Interviewer: The surface covered here is a patch of helices and loops on the molecular chaperone DnaK from Rhodobacterales, possibly a single domain of it. The binder is an antibody Fv, numbered sequentially along each chain.

The target sequence: METKFAKYKKLIELQLENLTAEDALGQNAQKIVNLDQQSIGRLSRMDALQSQAMAHAQQRRRDTQKKLLKAALERLKDKEFGYCYDCGDQIDEARLLANPIVLKCMSCLI

The starting heavy and light chains: VH: QVQLVQSGAEVKKPGASVKVSCKASGYTFIRYKINWVRQAPGQGLEWIGWIHLNKDLPKYNEKFKGRVTMTRDTSISTAYMELSRLRSDDTAVYYCATDDDTPEPRIDYWGQGTLVTVSS VL: DIQMTQSPSSLSASVGDRVTITCKASQNVYPYLAWFQQKPGKAPKALIYSADDLYSGVPSRFSGSGSGTDFTLTISSLQPEDFATYYCQQYNSTSQTFGQGTKLEIK

Computed backbone of the complex, before any changes:
Amino acid sequence: METKFAKYKKLIELQLENLTAEDALGQNAQKIVNLDQQSIGRLSRMDALQSQAMAHAQQRRRDTQKKLLKAALERLKDKEFGYCYDCGDQIDEARLLANPIVLKCMSCLI
Amino acid sequence: QVQLVQSGAEVKKPGASVKVSCKASGYTFIRYKINWVRQAPGQGLEWIGWIHLNKDLPKYNEKFKGRVTMTRDTSISTAYMELSRLRSDDTAVYYCATDDDTPEPRIDYWGQGTLVTVSS
Amino acid sequence: DIQMTQSPSSLSASVGDRVTITCKASQNVYPYLAWFQQKPGKAPKALIYSADDLYSGVPSRFSGSGSGTDFTLTISSLQPEDFATYYCQQYNSTSQTFGQGTKLEIK
Repeated sequence: METKFAKYKKLIELQLENLTAEDALGQNAQKIVNLDQQSIGRLSRMDALQSQAMAHAQQRRRDTQKKLLKAALERLKDKEFGYCYDCGDQIDEARLLANPIVLKCMSCLI
Repeated sequence: QVQLVQSGAEVKKPGASVKVSCKASGYTFIRYKINWVRQAPGQGLEWIGWIHLNKDLPKYNEKFKGRVTMTRDTSISTAYMELSRLRSDDTAVYYCATDDDTPEPRIDYWGQGTLVTVSS
Repeated sequence: DIQMTQSPSSLSASVGDRVTITCKASQNVYPYLAWFQQKPGKAPKALIYSADDLYSGVPSRFSGSGSGTDFTLTISSLQPEDFATYYCQQYNSTSQTFGQGTKLEIK
């Protein structure tokens, strides 16, 4: 029966694919910033360094998100997905659809 | 920034009980869960259990079930761990520790520890 | 409960050495594995979460790696302040467990 397992698997895989696509875009931005530093003055160099730092920070965020999505996929395969870490209750489907990496229900978060 | 401040050292006789407190304070954060971990002299870390500050939801390590009670007083952001029927091998430093408020349930902040000595 | 076994139980090393400490779980805990450092008389200090993410303020000579059941803490060039006991801890399950510890001593 293709039900919640298939729905969440597709959701998680799509988010992983989107993050992989964003990696390619982020690497191009980092490459462009590096080229600017070779030809530009002191003030433009500071702007380029700031842009590079932001791109590196966004890459770290994407890497962490990918790790957590892969962990959610493993919980799905192990039939542990969607249960609150603290109380064991099922997490609302609306929360899981919005963010499949969540580990706690709302009552344990407040 | 979260700070966990524990009650002072205790000396107890076998058969008695001890109650250790852990007060959470910080800017605007109230931790959702306080873990209790102990360490006997020269030994490793042993998880005892945890309790939410905002709800009465304790979880205990099975080794201690029946001897440990975890409670809290939300009005003063304080968690308590009481261990009964003390024996000499309960001599340890008792730590409270909490996760941060990220979606990942990880231990980040530790109290200073409370030495409990059980001796006849 | 998920059992955590560290290797070695102790080791001696010199300042500047590269050190590796391993941690094996009785079942898959990836990525919910943490590493802690503890010096005598002090509370543990968190080093690494999610297997390979460093806490803020932790020196870059510390790194974590591993997946599934096998994990490694690496210190690339030991400093005098790194002589301590190190613990791994799984938080994949609510019944959290620590490894037995690895004592790192000066040679």

How do they meet?

Designer: The light chain lies against the target helix carrying K67, A71 and R75, and reaches target Y85 in a loop. The heavy chain covers target D86, C87 and the stretch from L103 to I110. All structures and outcomes here are computed predictions, not measurements, and real binding may differ.

Interviewer: What happens with heavy T102P/P103I and light T94N together?

Designer: They give a large predicted gain and are carried forward. In CDR-H3, heavy P102 packs on target L109, where threonine had no steady contact, while heavy Y32 loses its packing on target L109 and I110. Heavy I103 grazes target N99, I101, V102 and L103; proline brushed only the last. Light N94 keeps threonine's packing on target Y85 and adds a hydrogen bond to its backbone. No single change can take the credit.

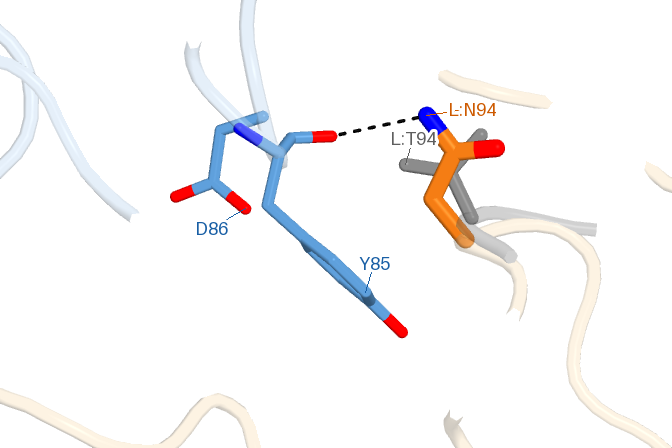
Light T94N beside target Y85 and D86, with the old side chain gray, the new one orange and target residues blue. Dashes in these pictures mark polar contacts in a single prediction; the text counts only contacts that most of the models share.

Interviewer: And light Y32W, in CDR-L1?

Designer: Predicted affinity falls sharply against the best design so far. Tyrosine packs on target A71 and L103 and hydrogen-bonds to target R75. Tryptophan packs on target L68 and L103 but loses that bond, and light S50, D53 and N94 each lose one too. The site seems fitted to tyrosine's size and hydroxyl.

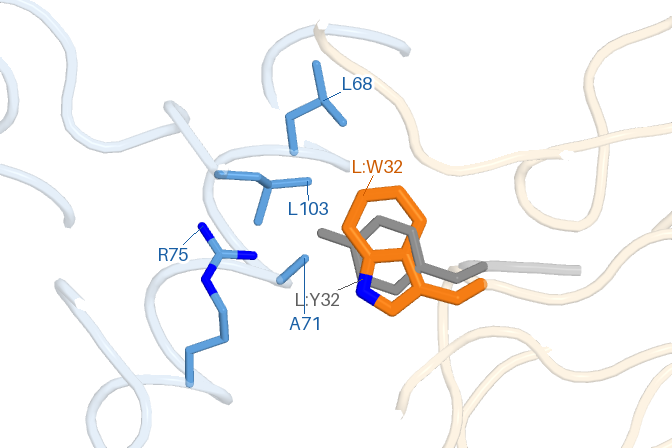
Light Y32W with target L68, A71, R75 and L103.

Interviewer: How does the mutant with heavy H52F/P102Y and light Y91F fare?

Designer: The modelled interface deteriorates badly, with no reliable placement on the target. Phenylalanine cannot make heavy H52's hydrogen bond to target D86, and tyrosine is much bulkier than the heavy P102 resting on target L109. Light Y91 binds target Y85 through its backbone, which phenylalanine could also do. The cause remains unresolved.

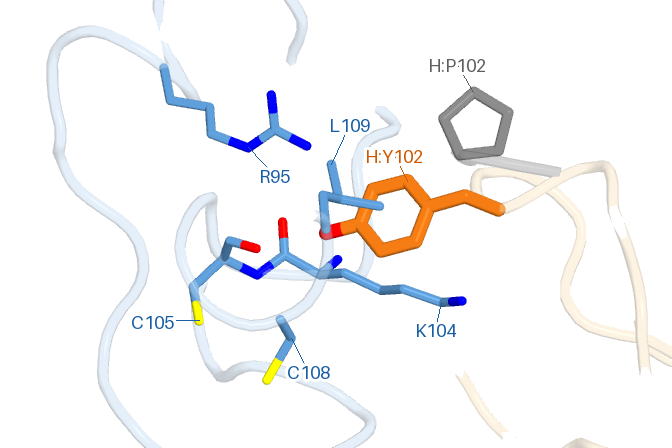
Heavy P102Y, laid onto the earlier design's pose, with target R95, K104, C105, C108 and L109.

Interviewer: What about heavy L57R with light S50E/Q96Y?

Designer: That is a large predicted loss, and the docking is too uncertain to read new contacts. Beforehand, heavy L57 packs on target C87, light S50 hydrogen-bonds to target K67, and light Q96 to target Y85. Larger replacements may crowd these sites, but their effects cannot be separated.

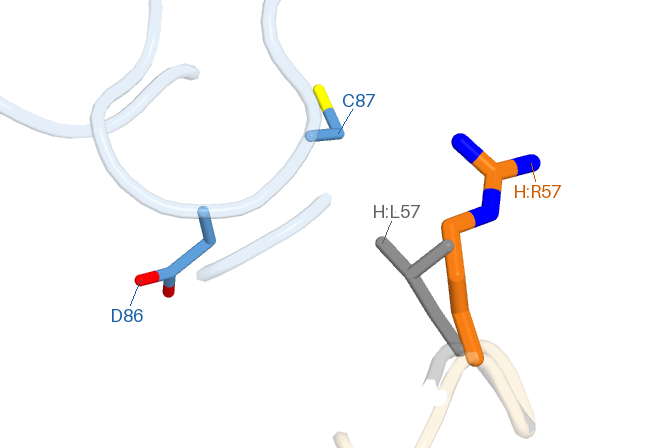
Heavy L57R, laid onto the earlier design's pose, near target D86 and C87.

Interviewer: Heavy K55R keeps a positive charge in CDR-H2. What does it do?

Designer: Predicted affinity falls. Both side chains pack on target S107 and C108, but only lysine hydrogen-bonds to S107. Its compact amino tip probably suits that geometry better than arginine's broad, flat end.

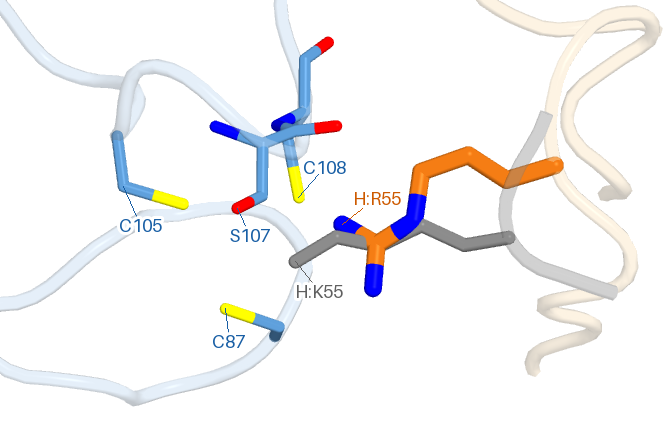
Heavy K55R with target C87, C105, S107 and C108.

Interviewer: And heavy H52A, in the same loop?

Designer: It brings a predicted loss. Histidine hydrogen-bonds to target D86 and packs on it and target C108. Alanine makes no lasting contact, and new packing by heavy N54 on target C108 apparently cannot compensate.

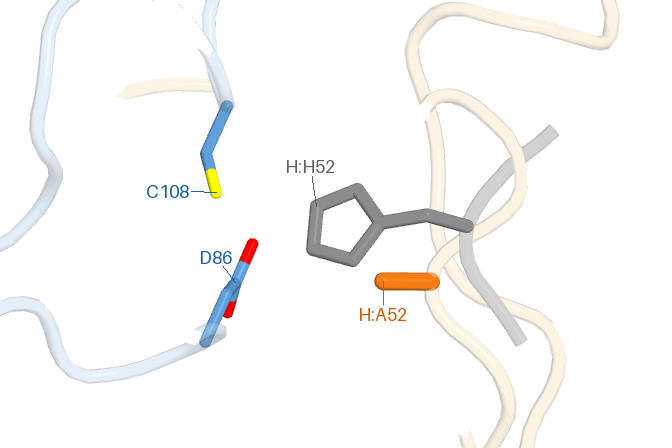
Heavy H52A with target D86 and C108.

Interviewer: What does heavy R31S do in CDR-H1?

Designer: The modelled interface improves, making this the best design so far. Arginine only skims target L109, and serine has no steady contact, so the contacts leave the gain unexplained.

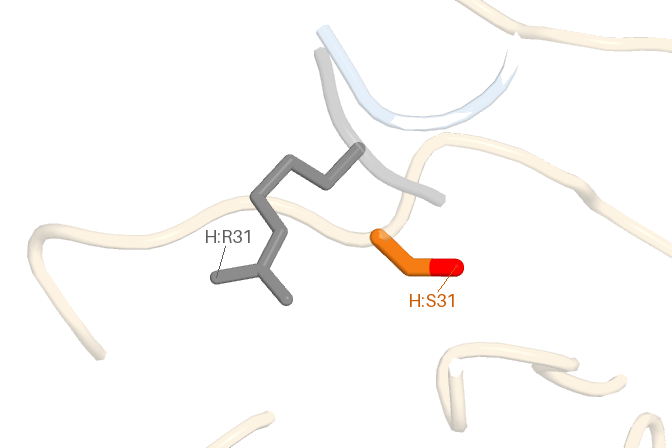
Heavy R31S, with the old binder laid onto the new pose and no target residue close enough to draw.

Interviewer: How about light D53Q, in CDR-L2?

Designer: Predicted affinity drops steeply. Glutamine keeps aspartate's hydrogen bond to target T64 but, being neutral, loses the salt bridge to target K67. Light Q96 also loses its bond to target Y85. The negative charge appears important, even with light D52 pairing with the same lysine.

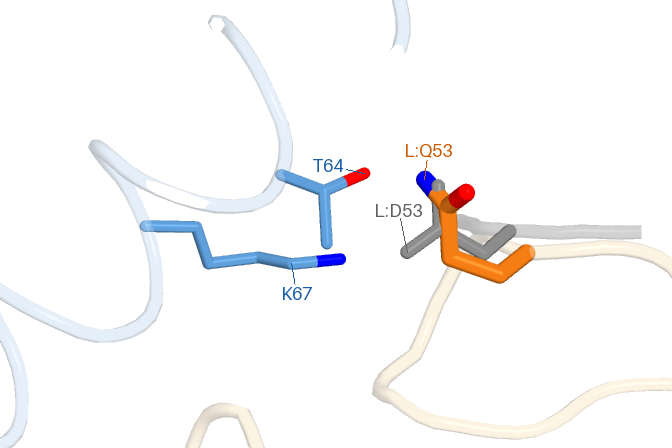
Light D53Q with target T64 and K67.

Interviewer: What follows from light Y30R, in CDR-L1?

Designer: A predicted gain, and the change is kept. Tyrosine packed on target K67. Arginine instead lies along target E74 and R75 and forms salt bridges with target E74, D78 and E80, so matching that acidic cluster is the likely benefit. Light S50 loses a hydrogen bond to target K67, while the heavy chain gains contacts with target Y85, R95 and L103.

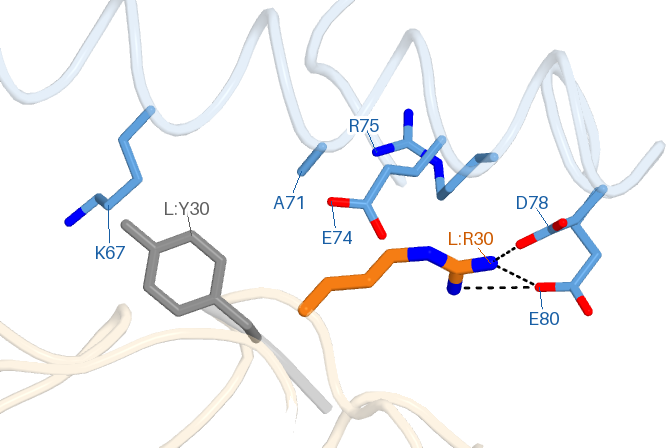
Light Y30R with target K67, A71, E74, R75, D78 and E80.

Interviewer: And heavy H52M?

Designer: Predicted affinity is essentially unchanged, so histidine stays. Methionine loses the hydrogen bond to target D86 but still packs on it and target C108. Compared with alanine, this suggests that filling the space matters, though new bonds from heavy N54 to the backbone of target S107 and C108 may also compensate.

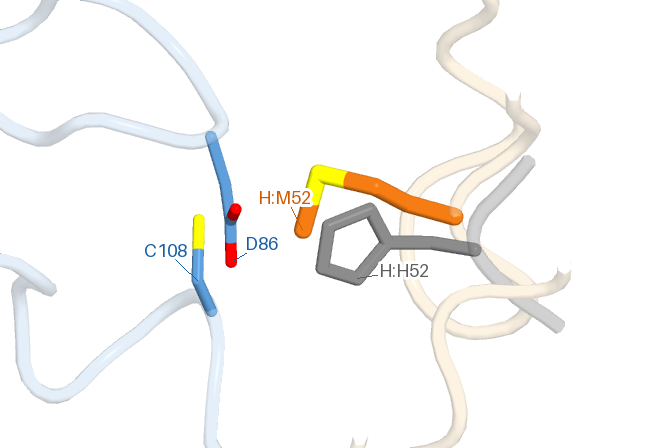
Heavy H52M with target D86 and C108.

Interviewer: What about heavy Y32W, in CDR-H1?

Designer: The modelled interface holds level, and the change is not kept. Tyrosine by now only brushes target L109 and I110, and tryptophan finds no steady partner. Heavy I30 and S31 pick up contacts around target L109, while heavy E104 loses its packing on target L103. This position appears peripheral.

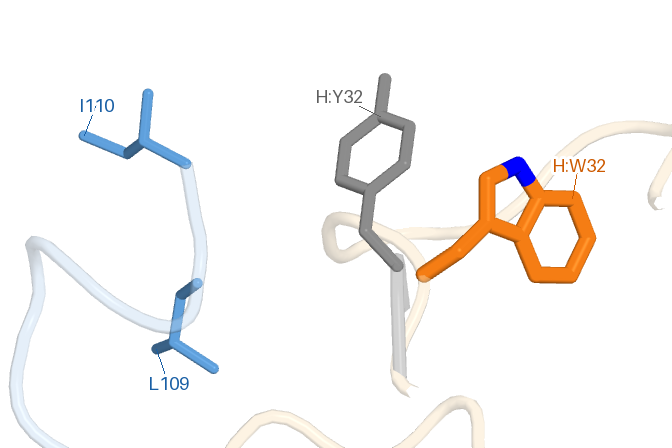
Heavy Y32W with target L109 and I110.

Interviewer: How does heavy W50K/N54I with light N28Y turn out?

Designer: Predicted affinity falls a long way, and no dependable binding arrangement emerges. The mutant removes heavy W50's ring from target Y85 and D86, along with the amides by which heavy N54 bonds to target I110's backbone and light N28 to target E74. Any of these could contribute.

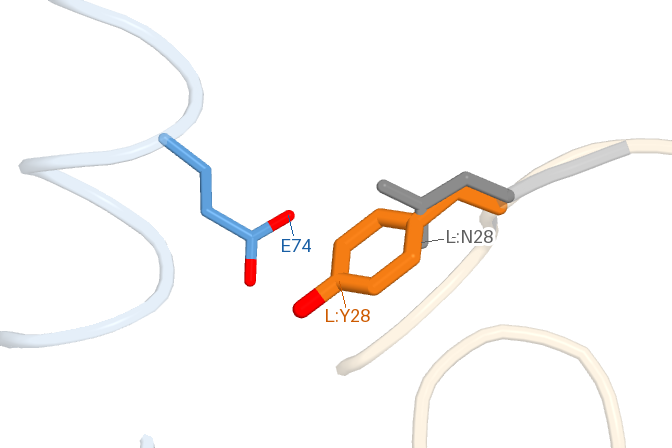
Light N28Y, laid onto the earlier design's pose, beside target E74.

Interviewer: And light S93R, in CDR-L3?

Designer: The modelled interface deteriorates. Arginine gains packing and a salt bridge with target E80, but serine's backbone bond to target Y85 disappears. Light Y91 and N94 lose their bonds to that tyrosine too, and heavy W50 its packing, although light N92 gains a bond. The salt bridge seems a poor trade for that network.

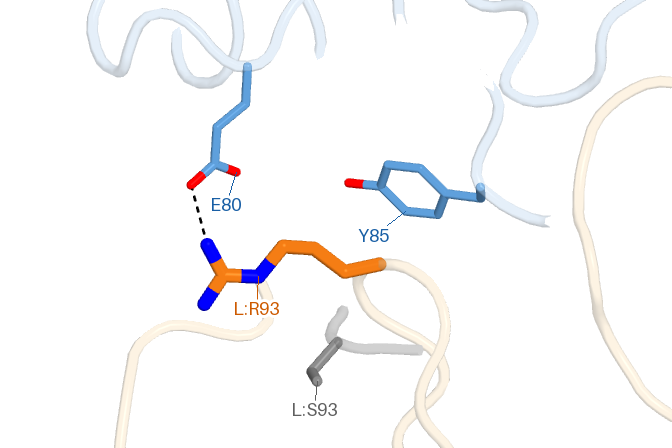
Light S93R with target E80 and Y85.

Interviewer: What does light Y32G do?

Designer: It causes a large predicted loss, leaving the binder's position uncertain. Glycine offers nothing to pack on target A71 and L103 or bond to target R75. Together with the tryptophan mutant, this suggests a specific need for tyrosine.

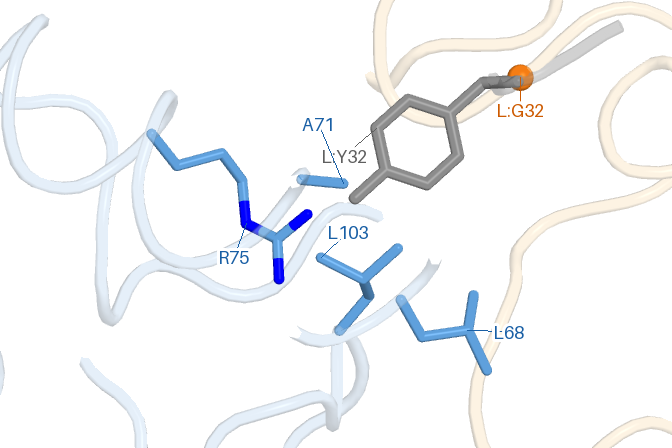
Light Y32G with target L68, A71, R75 and L103.

Interviewer: And heavy N54D, in CDR-H2?

Designer: Predicted affinity stays about the same, so asparagine remains. Aspartate still packs on target I110 but loses the hydrogen bond to its backbone, which suggests that bond contributes little.

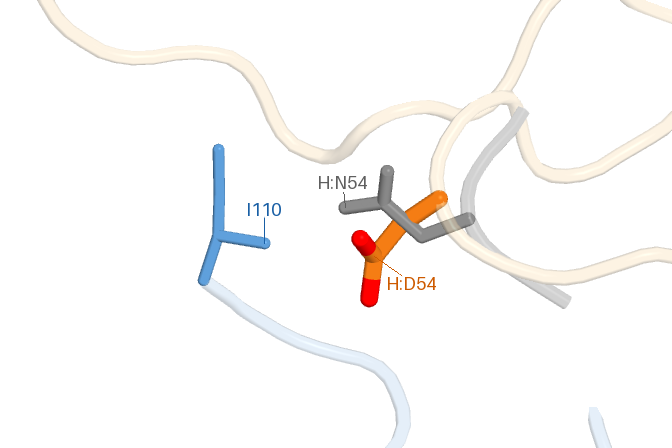
Heavy N54D beside target I110.

Interviewer: Which design comes out best overall?

Designer: The one with heavy R31S/T102P/P103I and light Y30R/T94N, a large predicted gain over the start, with a confidently modelled interface.

Its sequences: VH: QVQLVQSGAEVKKPGASVKVSCKASGYTFISYKINWVRQAPGQGLEWIGWIHLNKDLPKYNEKFKGRVTMTRDTSISTAYMELSRLRSDDTAVYYCATDDDPIEPRIDYWGQGTLVTVSS VL: DIQMTQSPSSLSASVGDRVTITCKASQNVRPYLAWFQQKPGKAPKALIYSADDLYSGVPSRFSGSGSGTDFTLTISSLQPEDFATYYCQQYNSNSQTFGQGTKLEIK

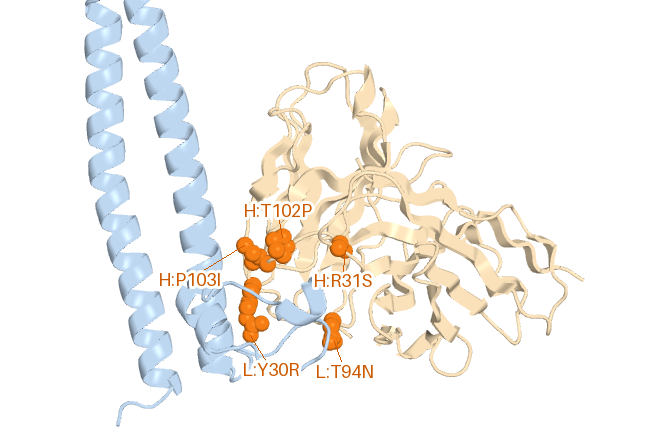
The whole final complex, with the target pale blue, the binder pale orange and side chains that differ from the start as orange spheres.

Interviewer: So what does this target want from a binder?

Designer: Along the helix, the predictions favor aspartate at light 53 for target K67, arginine at light 30 for target E74, D78 and E80, and tyrosine at light 32 between target A71, R75 and L103. They favor preserving CDR-L3's hydrogen bonds around target Y85, histidine or methionine at heavy 52 against target D86 and C108, and lysine at heavy 55 for target S107. Heavy P102, heavy I103 and light N94 are supported as a set, and serine beats arginine at heavy 31.

They argue against resizing light Y32, neutralizing light D53, trimming heavy H52 to alanine, or adding a salt bridge at the expense of the contacts around target Y85.